Designing a minibinder for a Tsukamurella DUF3060 protein

The target is a DUF3060 domain-containing protein from Tsukamurella. Its binding site is a sheet rich in serine and glycine, with a few hydrophobic side chains and with aspartates in the adjoining loops.

Target sequence: MRTRALIALTTATLAAGSLAVAPVASAEVTIVGSDTTRTLSCNNDDLVVAGSDNALVLTSNCKRVRISGSDNTITLRDAGRLEIVGSGNAVTLGATPAVEISGSDNSIRCASGGKAKVRTAGIGNAISC

Starting minibinder, 79 residues: DEDKKFEKKSKKAGDELVEIVKKGGFKEKAMEKVLEKAKEEDKNTVIYVIHQVSKYKKNPEGKKLRRKLDEILAEKVNQ

Predicted complex (target, then binder):
């Protein structure tokens, strides 16, 4: 029955490339750069921020939010997962079930906190979720 | 607890790296040496060094060093 992997089908047809990649199936939004100030939507999909000193306000829920860099300030609604690698990042959001941080001096504040699974490796991180 | 274990080992190794830039005045040669050594250190040592050099973020070279160390950390986390 796992031959439902079968499905692959639905996707094999999909051809050779079954799914070679479905590359854009995920409408990931990526911000690369520094010193950017933006208000944008992650389209209820993944958000990747790679850079430093960015100030972002997201206008929709996001799935996986990954921040890599320094001194970014990010305001989100809800996120399905929040991951941070770096230092000095400040994230404010509604809620997320999971937070993972590798770095130092990051600050994460959830408006509806208390139930997130939190994993941290670092010094000086403050998480209220 | 974890912070104490992290601090002891990583502090010793990290203090050696931080001393390089403190003695070298955050000049390119000293920063390059720290970055080269950081690539060979474990993640926790790199995090400690980042935390320490954050004290110098008003210094443009110190801020630049921290940004580069964060890049190295990201590579270690992604591997």
């Amino acid at each position: 029955m796992r031959t439902r992997a079968l499905i692959a089908l639905t996707t094999a047809t999909l051809a050779a490339g079954s799914l070679a990649v479905a590359p854009v199936a995920s409408a990931e939004v990526t911000i690369v750069g520094s010193d950017t100030t933006r208000t944008l939507s992650c389209n209820n999909d993944d958000l990747v921020v790679a850079g430093s000193d960015n100030a972002l306000v997201l206008t929709s829920n996001c799935k996986r939010v990954r921040i890599s860099g320094s001194d970014n300030t990010i305001t989100l609604r809800d996120a399905g997962r929040l991951e941070i690698v770096g230092s000095g990042n400040a994230v404010t959001l509604g809620a997320t079930p999971a937070v993972e941080i590798s770095g130092s001096d990051n600050s994460i504040r959830c408006a509806s906190g208390g139930k997130a699974k939190v994993r941290t490796a670092g010094i000086g991180n403050a998480i209220s979720c | 607890d974890e912070d104490k274990k992290f601090e002891k080992k990583s502090k010793k190794a990290g203090d050696e790296l931080v001393e390089i830039v403190k003695k070298g005045g955050f000049k390119e040669k000293a920063m390059e040496k720290v970055l080269e050594k950081a690539k060979e250190e474990d993640k926790n040592t790199v995090i400690y060094v980042i935390h320490q050099v954050s004290k110098y973020k008003k210094n443009p070279e110190g801020k630049k060093l921290r940004r580069k160390l964060d890049e190295i950390l990201a590579e270690k986390v992604n591997q």

All structures here are computed, and every effect on binding is a judgment of a modelled interface rather than a measurement. Each mutant is built from and compared with the reference, the best design so far. Replacements are always in the binder.

Binder V77, in helix 4, rests against target V85. Is V77A predicted to give the target a stronger partner?

Result: No, an equivalent one. Alanine still reaches V85, so the larger side chain seems dispensable.

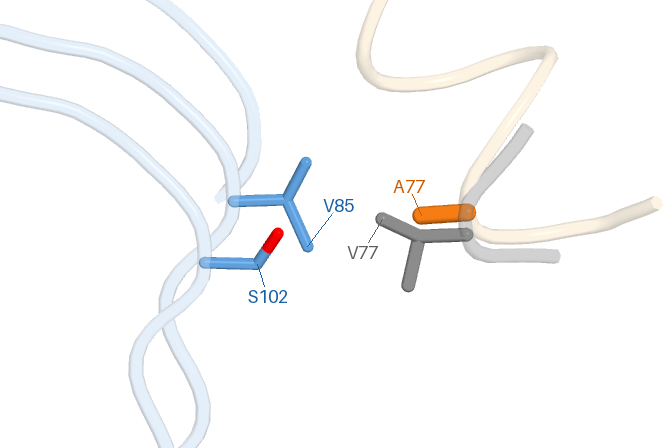
V77A beside target V85 and S102, with the old side chain gray, the new one orange and target residues blue. The close-ups each come from a single predicted structure, whose polar contacts are dashed; only those that persist from model to model count as bonds in the text.

Binder loop residue F6 has no stable target contact, while K63 in helix 4 pairs with target D53. Does F6I+K63R weaken or strengthen the predicted grip?

Result: Neither. I6 meets target I123 and binder H51 gains a hydrogen bond to target S104, perhaps offsetting the salt bridge that R63 fails to keep.

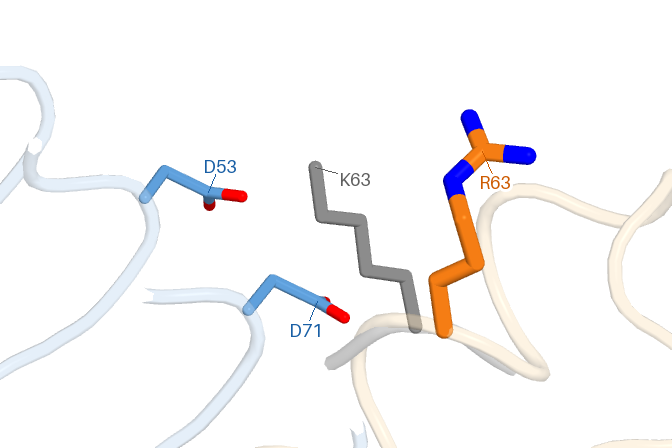
K63R near target D53 and D71.

Binder loop residue E2 has no lasting partner, and binder R66 in helix 4 forms a salt bridge with target D71. Is E2F+R66D a predicted improvement?

Result: No, a step backward, and the binder cannot be placed reliably. Repulsion between D66 and target D71 is plausible, though neither replacement is tested alone.

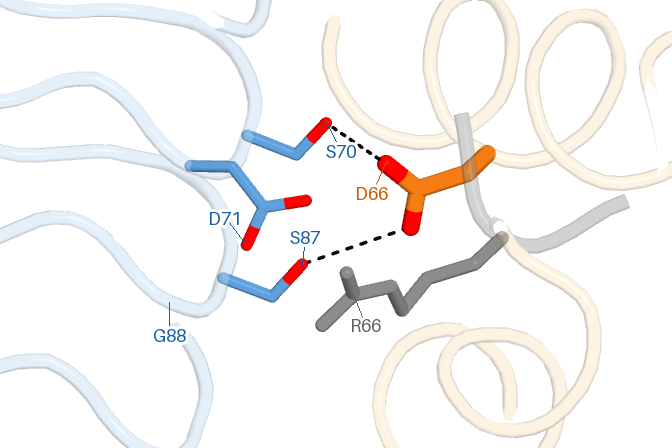
R66D near target S70, D71 and S87.

Is E2L, at that same unengaged loop position, expected to favor binding?

Result: It is neutral. L2 reaches target I123 and binder F6 meets target G122, but these added contacts bring no evident benefit.

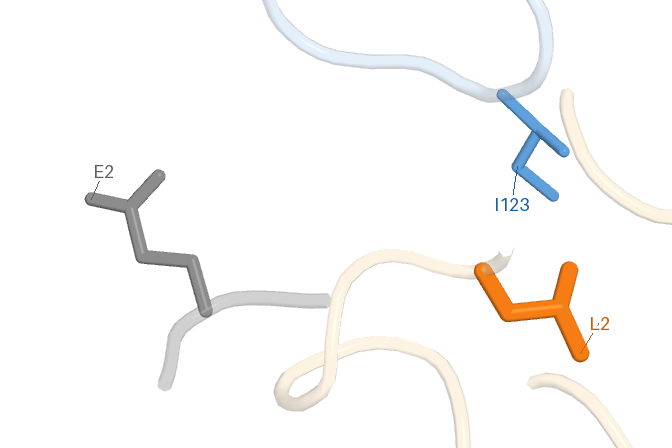
E2L beside target I123, with the old binder overlaid on the new pose.

In helix 4, binder R67 touches target S52 and pairs with D53, while binder V77 meets target V85. True or false: R67H+V77F is predicted to bind less tightly than the reference?

Result: False; binding is roughly equal. H67 hydrogen-bonds to target S52 and D71, and F77 spans target V85 and S102, possibly compensating for the lost salt bridge.

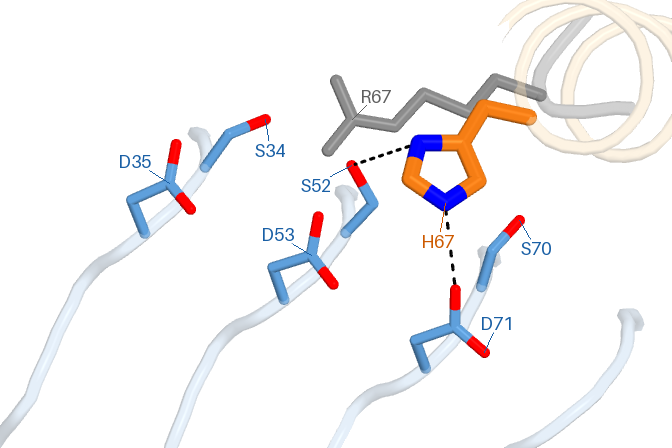
R67H among target S52, D53, S70 and D71.

Binder R67 pairs with target D53, and D70, one helical turn away, hydrogen-bonds to target S70 and S87. Does R67K+D70K make a stronger predicted partner?

Result: No, a far weaker one, with no dependable bound arrangement. R67K preserves charge, so the likelier cause is D70K, which removes a carboxylate suited to accepting hydrogen bonds from serines.

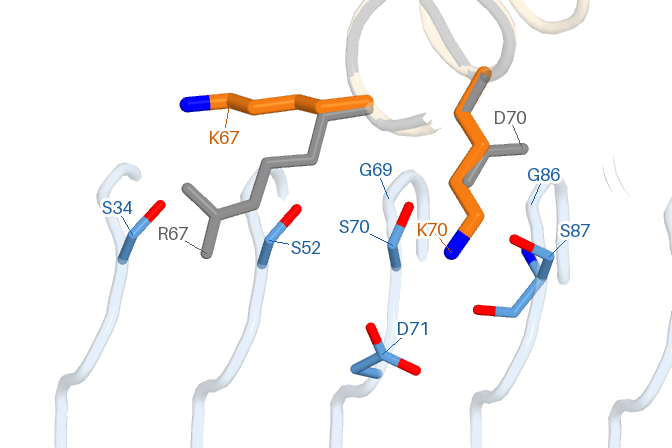
R67K+D70K overlaid on the earlier pose, near target S52, S70, D71 and S87.

Binder F6 lacks a regular partner, and L73 in helix 4 lies against target V85. Does F6N+L73W weaken or strengthen the modelled grip?

Result: It is essentially unchanged. N6 stays unengaged, while W73 covers target S102 and G103 and hydrogen-bonds to S102. There appears to be room for a large ring.

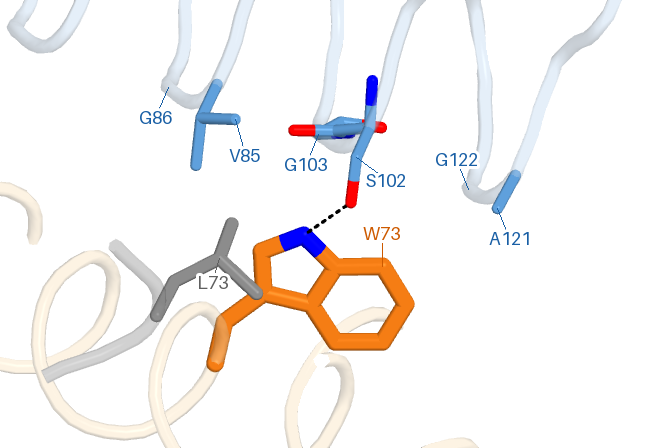
L73W near target V85, S102 and G103.

Binder I50 in helix 3 grazes target S87 and S104, while binder L73 contacts target V85. Is I50M+L73A predicted to improve on the reference?

Result: No, it is a setback, and the binder's placement becomes uncertain. Alanine may remove useful packing, or methionine may fit poorly; the effects cannot be separated.

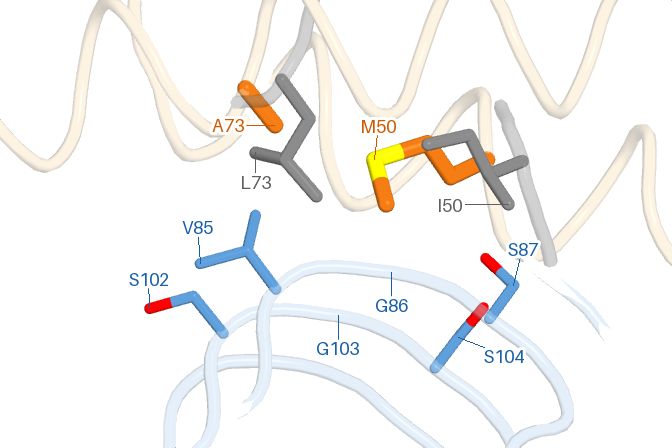
I50M+L73A near target V85, S87 and S104.

Binder K4 sits in the N-terminal loop without a persistent target contact. Is K4T a favorable change for predicted binding?

Result: Yes, and this mutant becomes the reference. T4 has no stable contact either, but binder F6 now meets target G122, and binder D70 settles against target S87. The benefit may be indirect, through the loop's conformation.

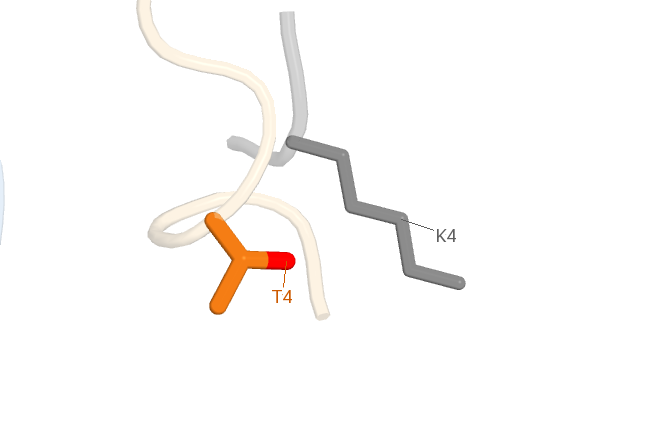
K4T, with no target residue close enough to draw.

Binder E2 remains unengaged, and I50 only brushes target S87 and S104. True or false: E2Y+I50T loosens predicted binding?

Result: False; it tightens it, and both replacements are kept. Y2 lies on target V118, T120 and I127, its backbone hydrogen-bonding to T120. Binder T4 gains a backbone-to-backbone hydrogen bond with target G122, while T50 hardly reaches target S87. The ring plausibly anchors the loop on this largely hydrophobic patch, though I50T may contribute.

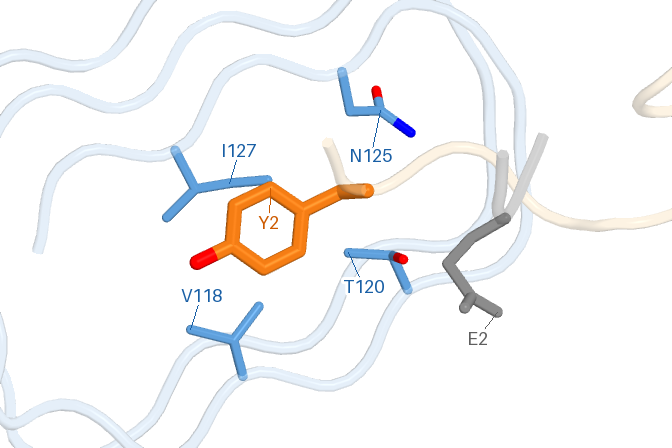
E2Y near target V118, T120 and I127, with the old binder overlaid on the new pose.

Binder R67 now pairs with target D35 and D53, and A74 in helix 4 skims target S68 and V85. Is R67E+A74R expected to make a stronger partner?

Result: No, an equivalent one. E67 sits near the like charges of target D53 and D71. R74 packing against target S68, and a new salt bridge from binder K63 to target D71, may balance that cost.

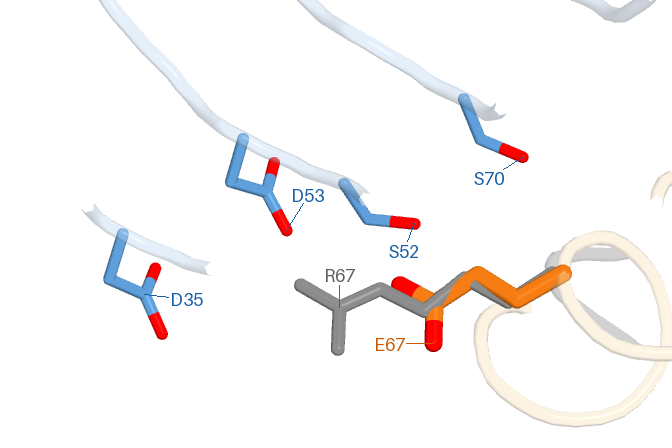
R67E near target D35, S52 and D53.

Binder Y2 covers target V118, T120 and I127, while binder D70 bonds to target S70 and S87. Does Y2W+D70S weaken or strengthen the computed grip?

Result: It weakens it. W2 shifts to target A121 and G122, and binder T4 loses its backbone pairing. The new serine touches target G69 without the aspartate's hydrogen bonds. Either disruption could be responsible.

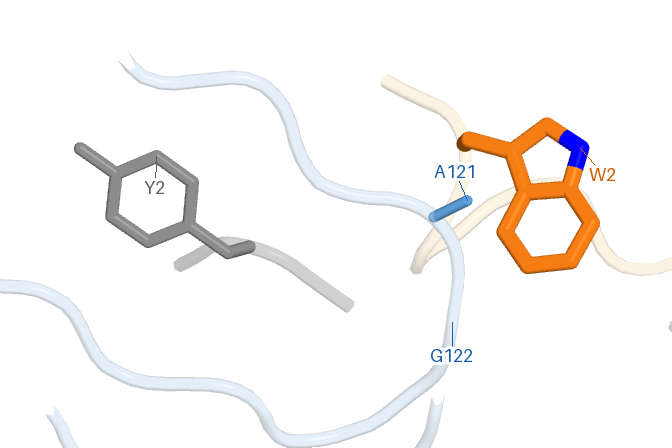
Y2W near target A121 and G122, with the old binder overlaid on the new pose.

Binder D70's hydrogen bonds reach both those serine side chains and the backbone of target S87. Is D70N alone a predicted improvement?

Result: No, a step backward. Asparagine keeps the bond to the S87 side chain but loses those to its backbone and to target S70. Since size hardly changes, the carboxylate itself seems to matter.

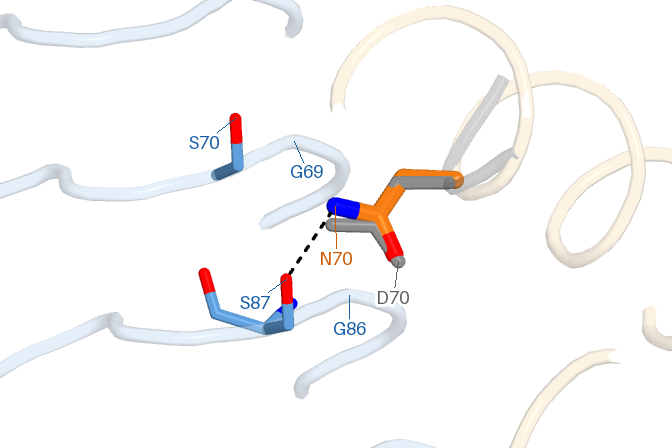
D70N among target G69, S70, G86 and S87.

Binder R66 pairs with target D71 and touches S87, while binder N78, in helix 4, just reaches the target's own R66. Is R66K+N78D expected to favor binding?

Result: Yes, and both replacements carry forward. K66 preserves the arginine's contacts, and D78 forms a salt bridge with target R66. That added charge pair is a plausible reason, although it is not tested separately.

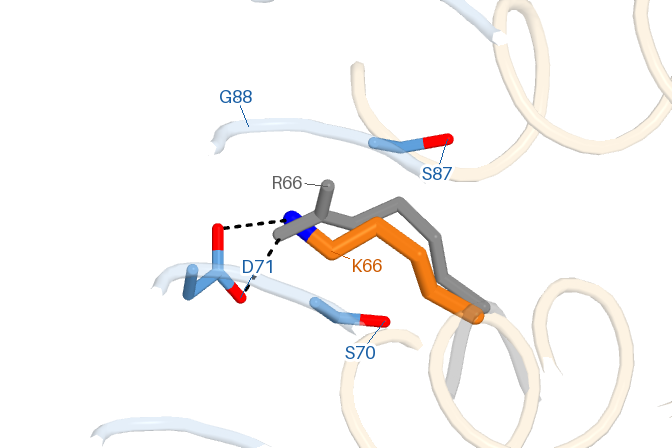
R66K near target D71 and S87.

Binder loop residue D3 touches target I123 and bonds to the backbone of G124, while binder D70 holds target S70 and S87. True or false: D3S+D70M is predicted to bind less tightly?

Result: True, far less tightly. S3 disengages, and M70 lies against target G69, G86 and S87 without hydrogen bonds. Nonpolar packing apparently cannot make up for the polar contacts lost across the two positions.

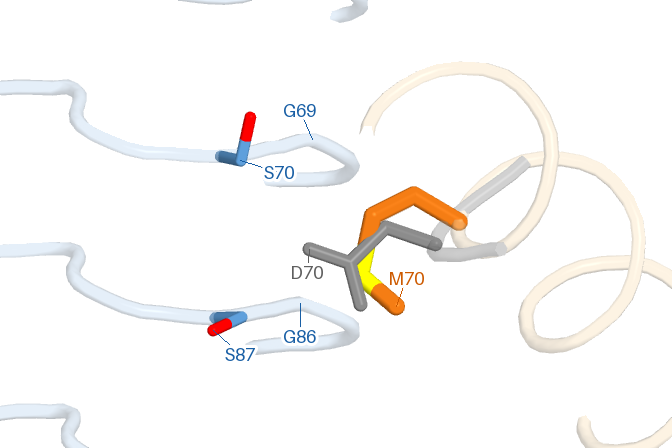
D70M among target G69, S70, G86 and S87.

Binder R67 still pairs with target D35 and D53, and D70 still engages the target serines. Does R67K+D70K make a stronger predicted partner from the present reference?

Result: No, again a far weaker one, without a trustworthy placement. The gains elsewhere seem unable to cover for this pair, with its charge reversal at position 70.

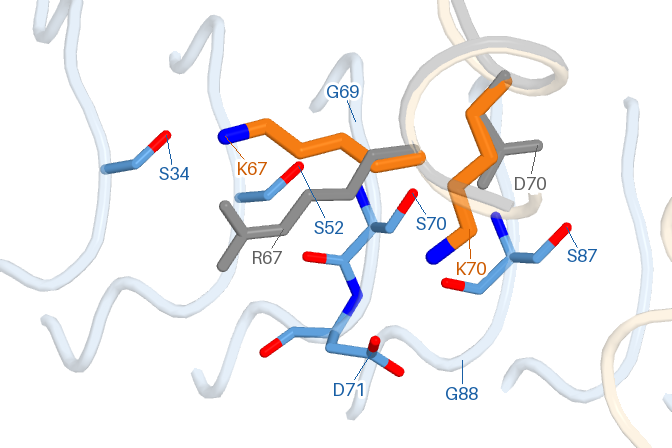
R67K+D70K overlaid on the earlier pose, near target S52, S70, D71 and S87.

Binder F6 rests on target G122 and I123, while binder A74 scarcely reaches target S68 and V85. Does F6M+A74I weaken or strengthen the predicted grip?

Result: It strengthens it, and both replacements join the reference. I74 packs against S68 and V85, M6 retains I123, and binder I47 and Y48 pick up target G122 and I123, respectively. Isoleucine may fill space that alanine leaves open, though M6 could share the credit.

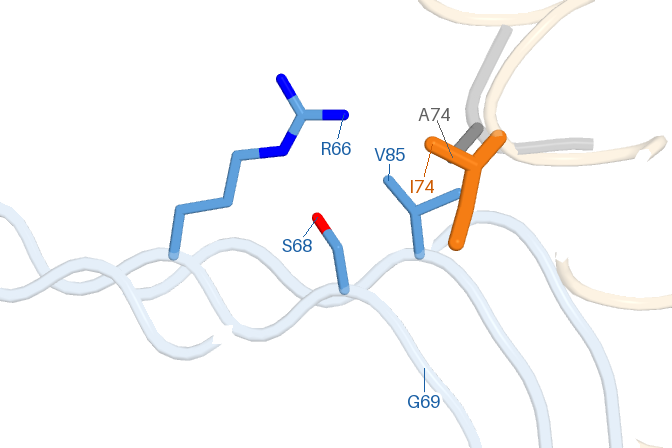
A74I near target R66, S68 and V85.

Binder Y2 occupies the patch around target V118, and binder D70 bonds to target S70 and S87. Is Y2R+D70P predicted to be an improvement?

Result: No, a large step backward, leaving the bound arrangement unresolved. Proline removes the carboxylate and may distort helix 4, while arginine probably suits the hydrophobic patch poorly.

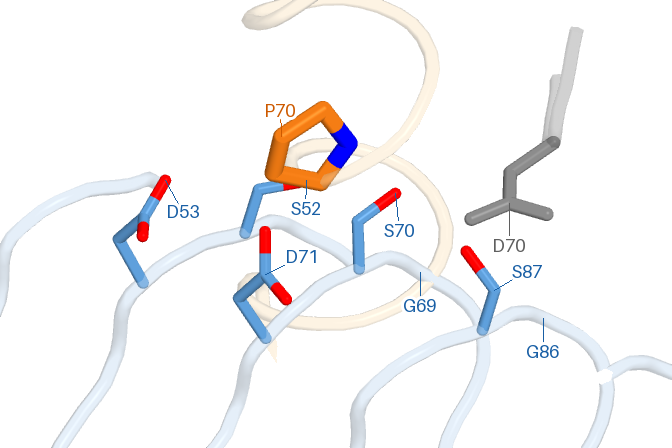
D70P overlaid on the earlier pose, near target S70, G86 and S87.

Binder E16 in helix 1 and M31 in helix 2 make no sustained target contact. Is E16K+M31I favorable for modelled binding?

Result: It is neutral, and the reference stands. Neither new residue engages the target, which probably explains the lack of effect.

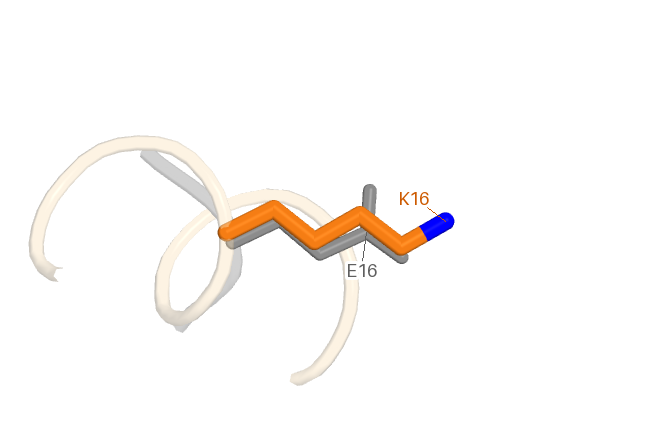
E16K, with no target residue close enough to draw.

The best design overall is E2Y+K4T+F6M+I50T+R66K+A74I+N78D. It is predicted to bind far better than the start, and its interface is modelled with confidence.

Final sequence: DYDTKMEKKSKKAGDELVEIVKKGGFKEKAMEKVLEKAKEEDKNTVIYVTHQVSKYKKNPEGKKLKRKLDEILIEKVDQ

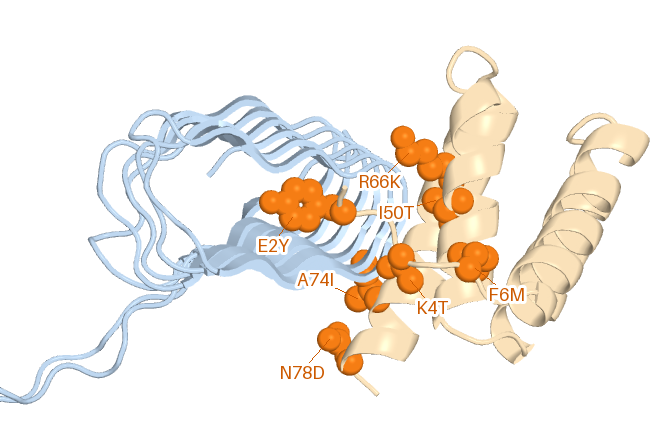
The final complex, with the target pale blue, the binder pale orange and side chains that differ from the start as orange spheres.

The predictions favor, most clearly, aspartate at binder position 70, hydrogen-bonded to target S70 and S87. Every mutant replacing it fares worse, even with asparagine alone. Around it they favor complementary charges: binder K63, K66 and R67 facing the acidic patch of target D35, D53 and D71, and binder D78 facing target R66. Positions 63 and 67 appear tolerant, whereas an acid at 66 looks risky.

They also favor hydrophobic side chains at binder 73, 74 and 77 over target V85, with alanine sufficient at 77. In helix 3, I47 and Y48 cover target G103, G122 and I123, while H51 and S54 hydrogen-bond to target D105; alternatives there are untested. In the binder's loop, the preferred arrangement puts Y2 on target V118, T120 and I127, with D3 and T4 bonding to the target backbone and M6 on target I123. Avoid replacing D70, and be wary of tryptophan or arginine at 2, serine at 3, methionine at 50 and alanine at 73, although each of these is seen only alongside another replacement.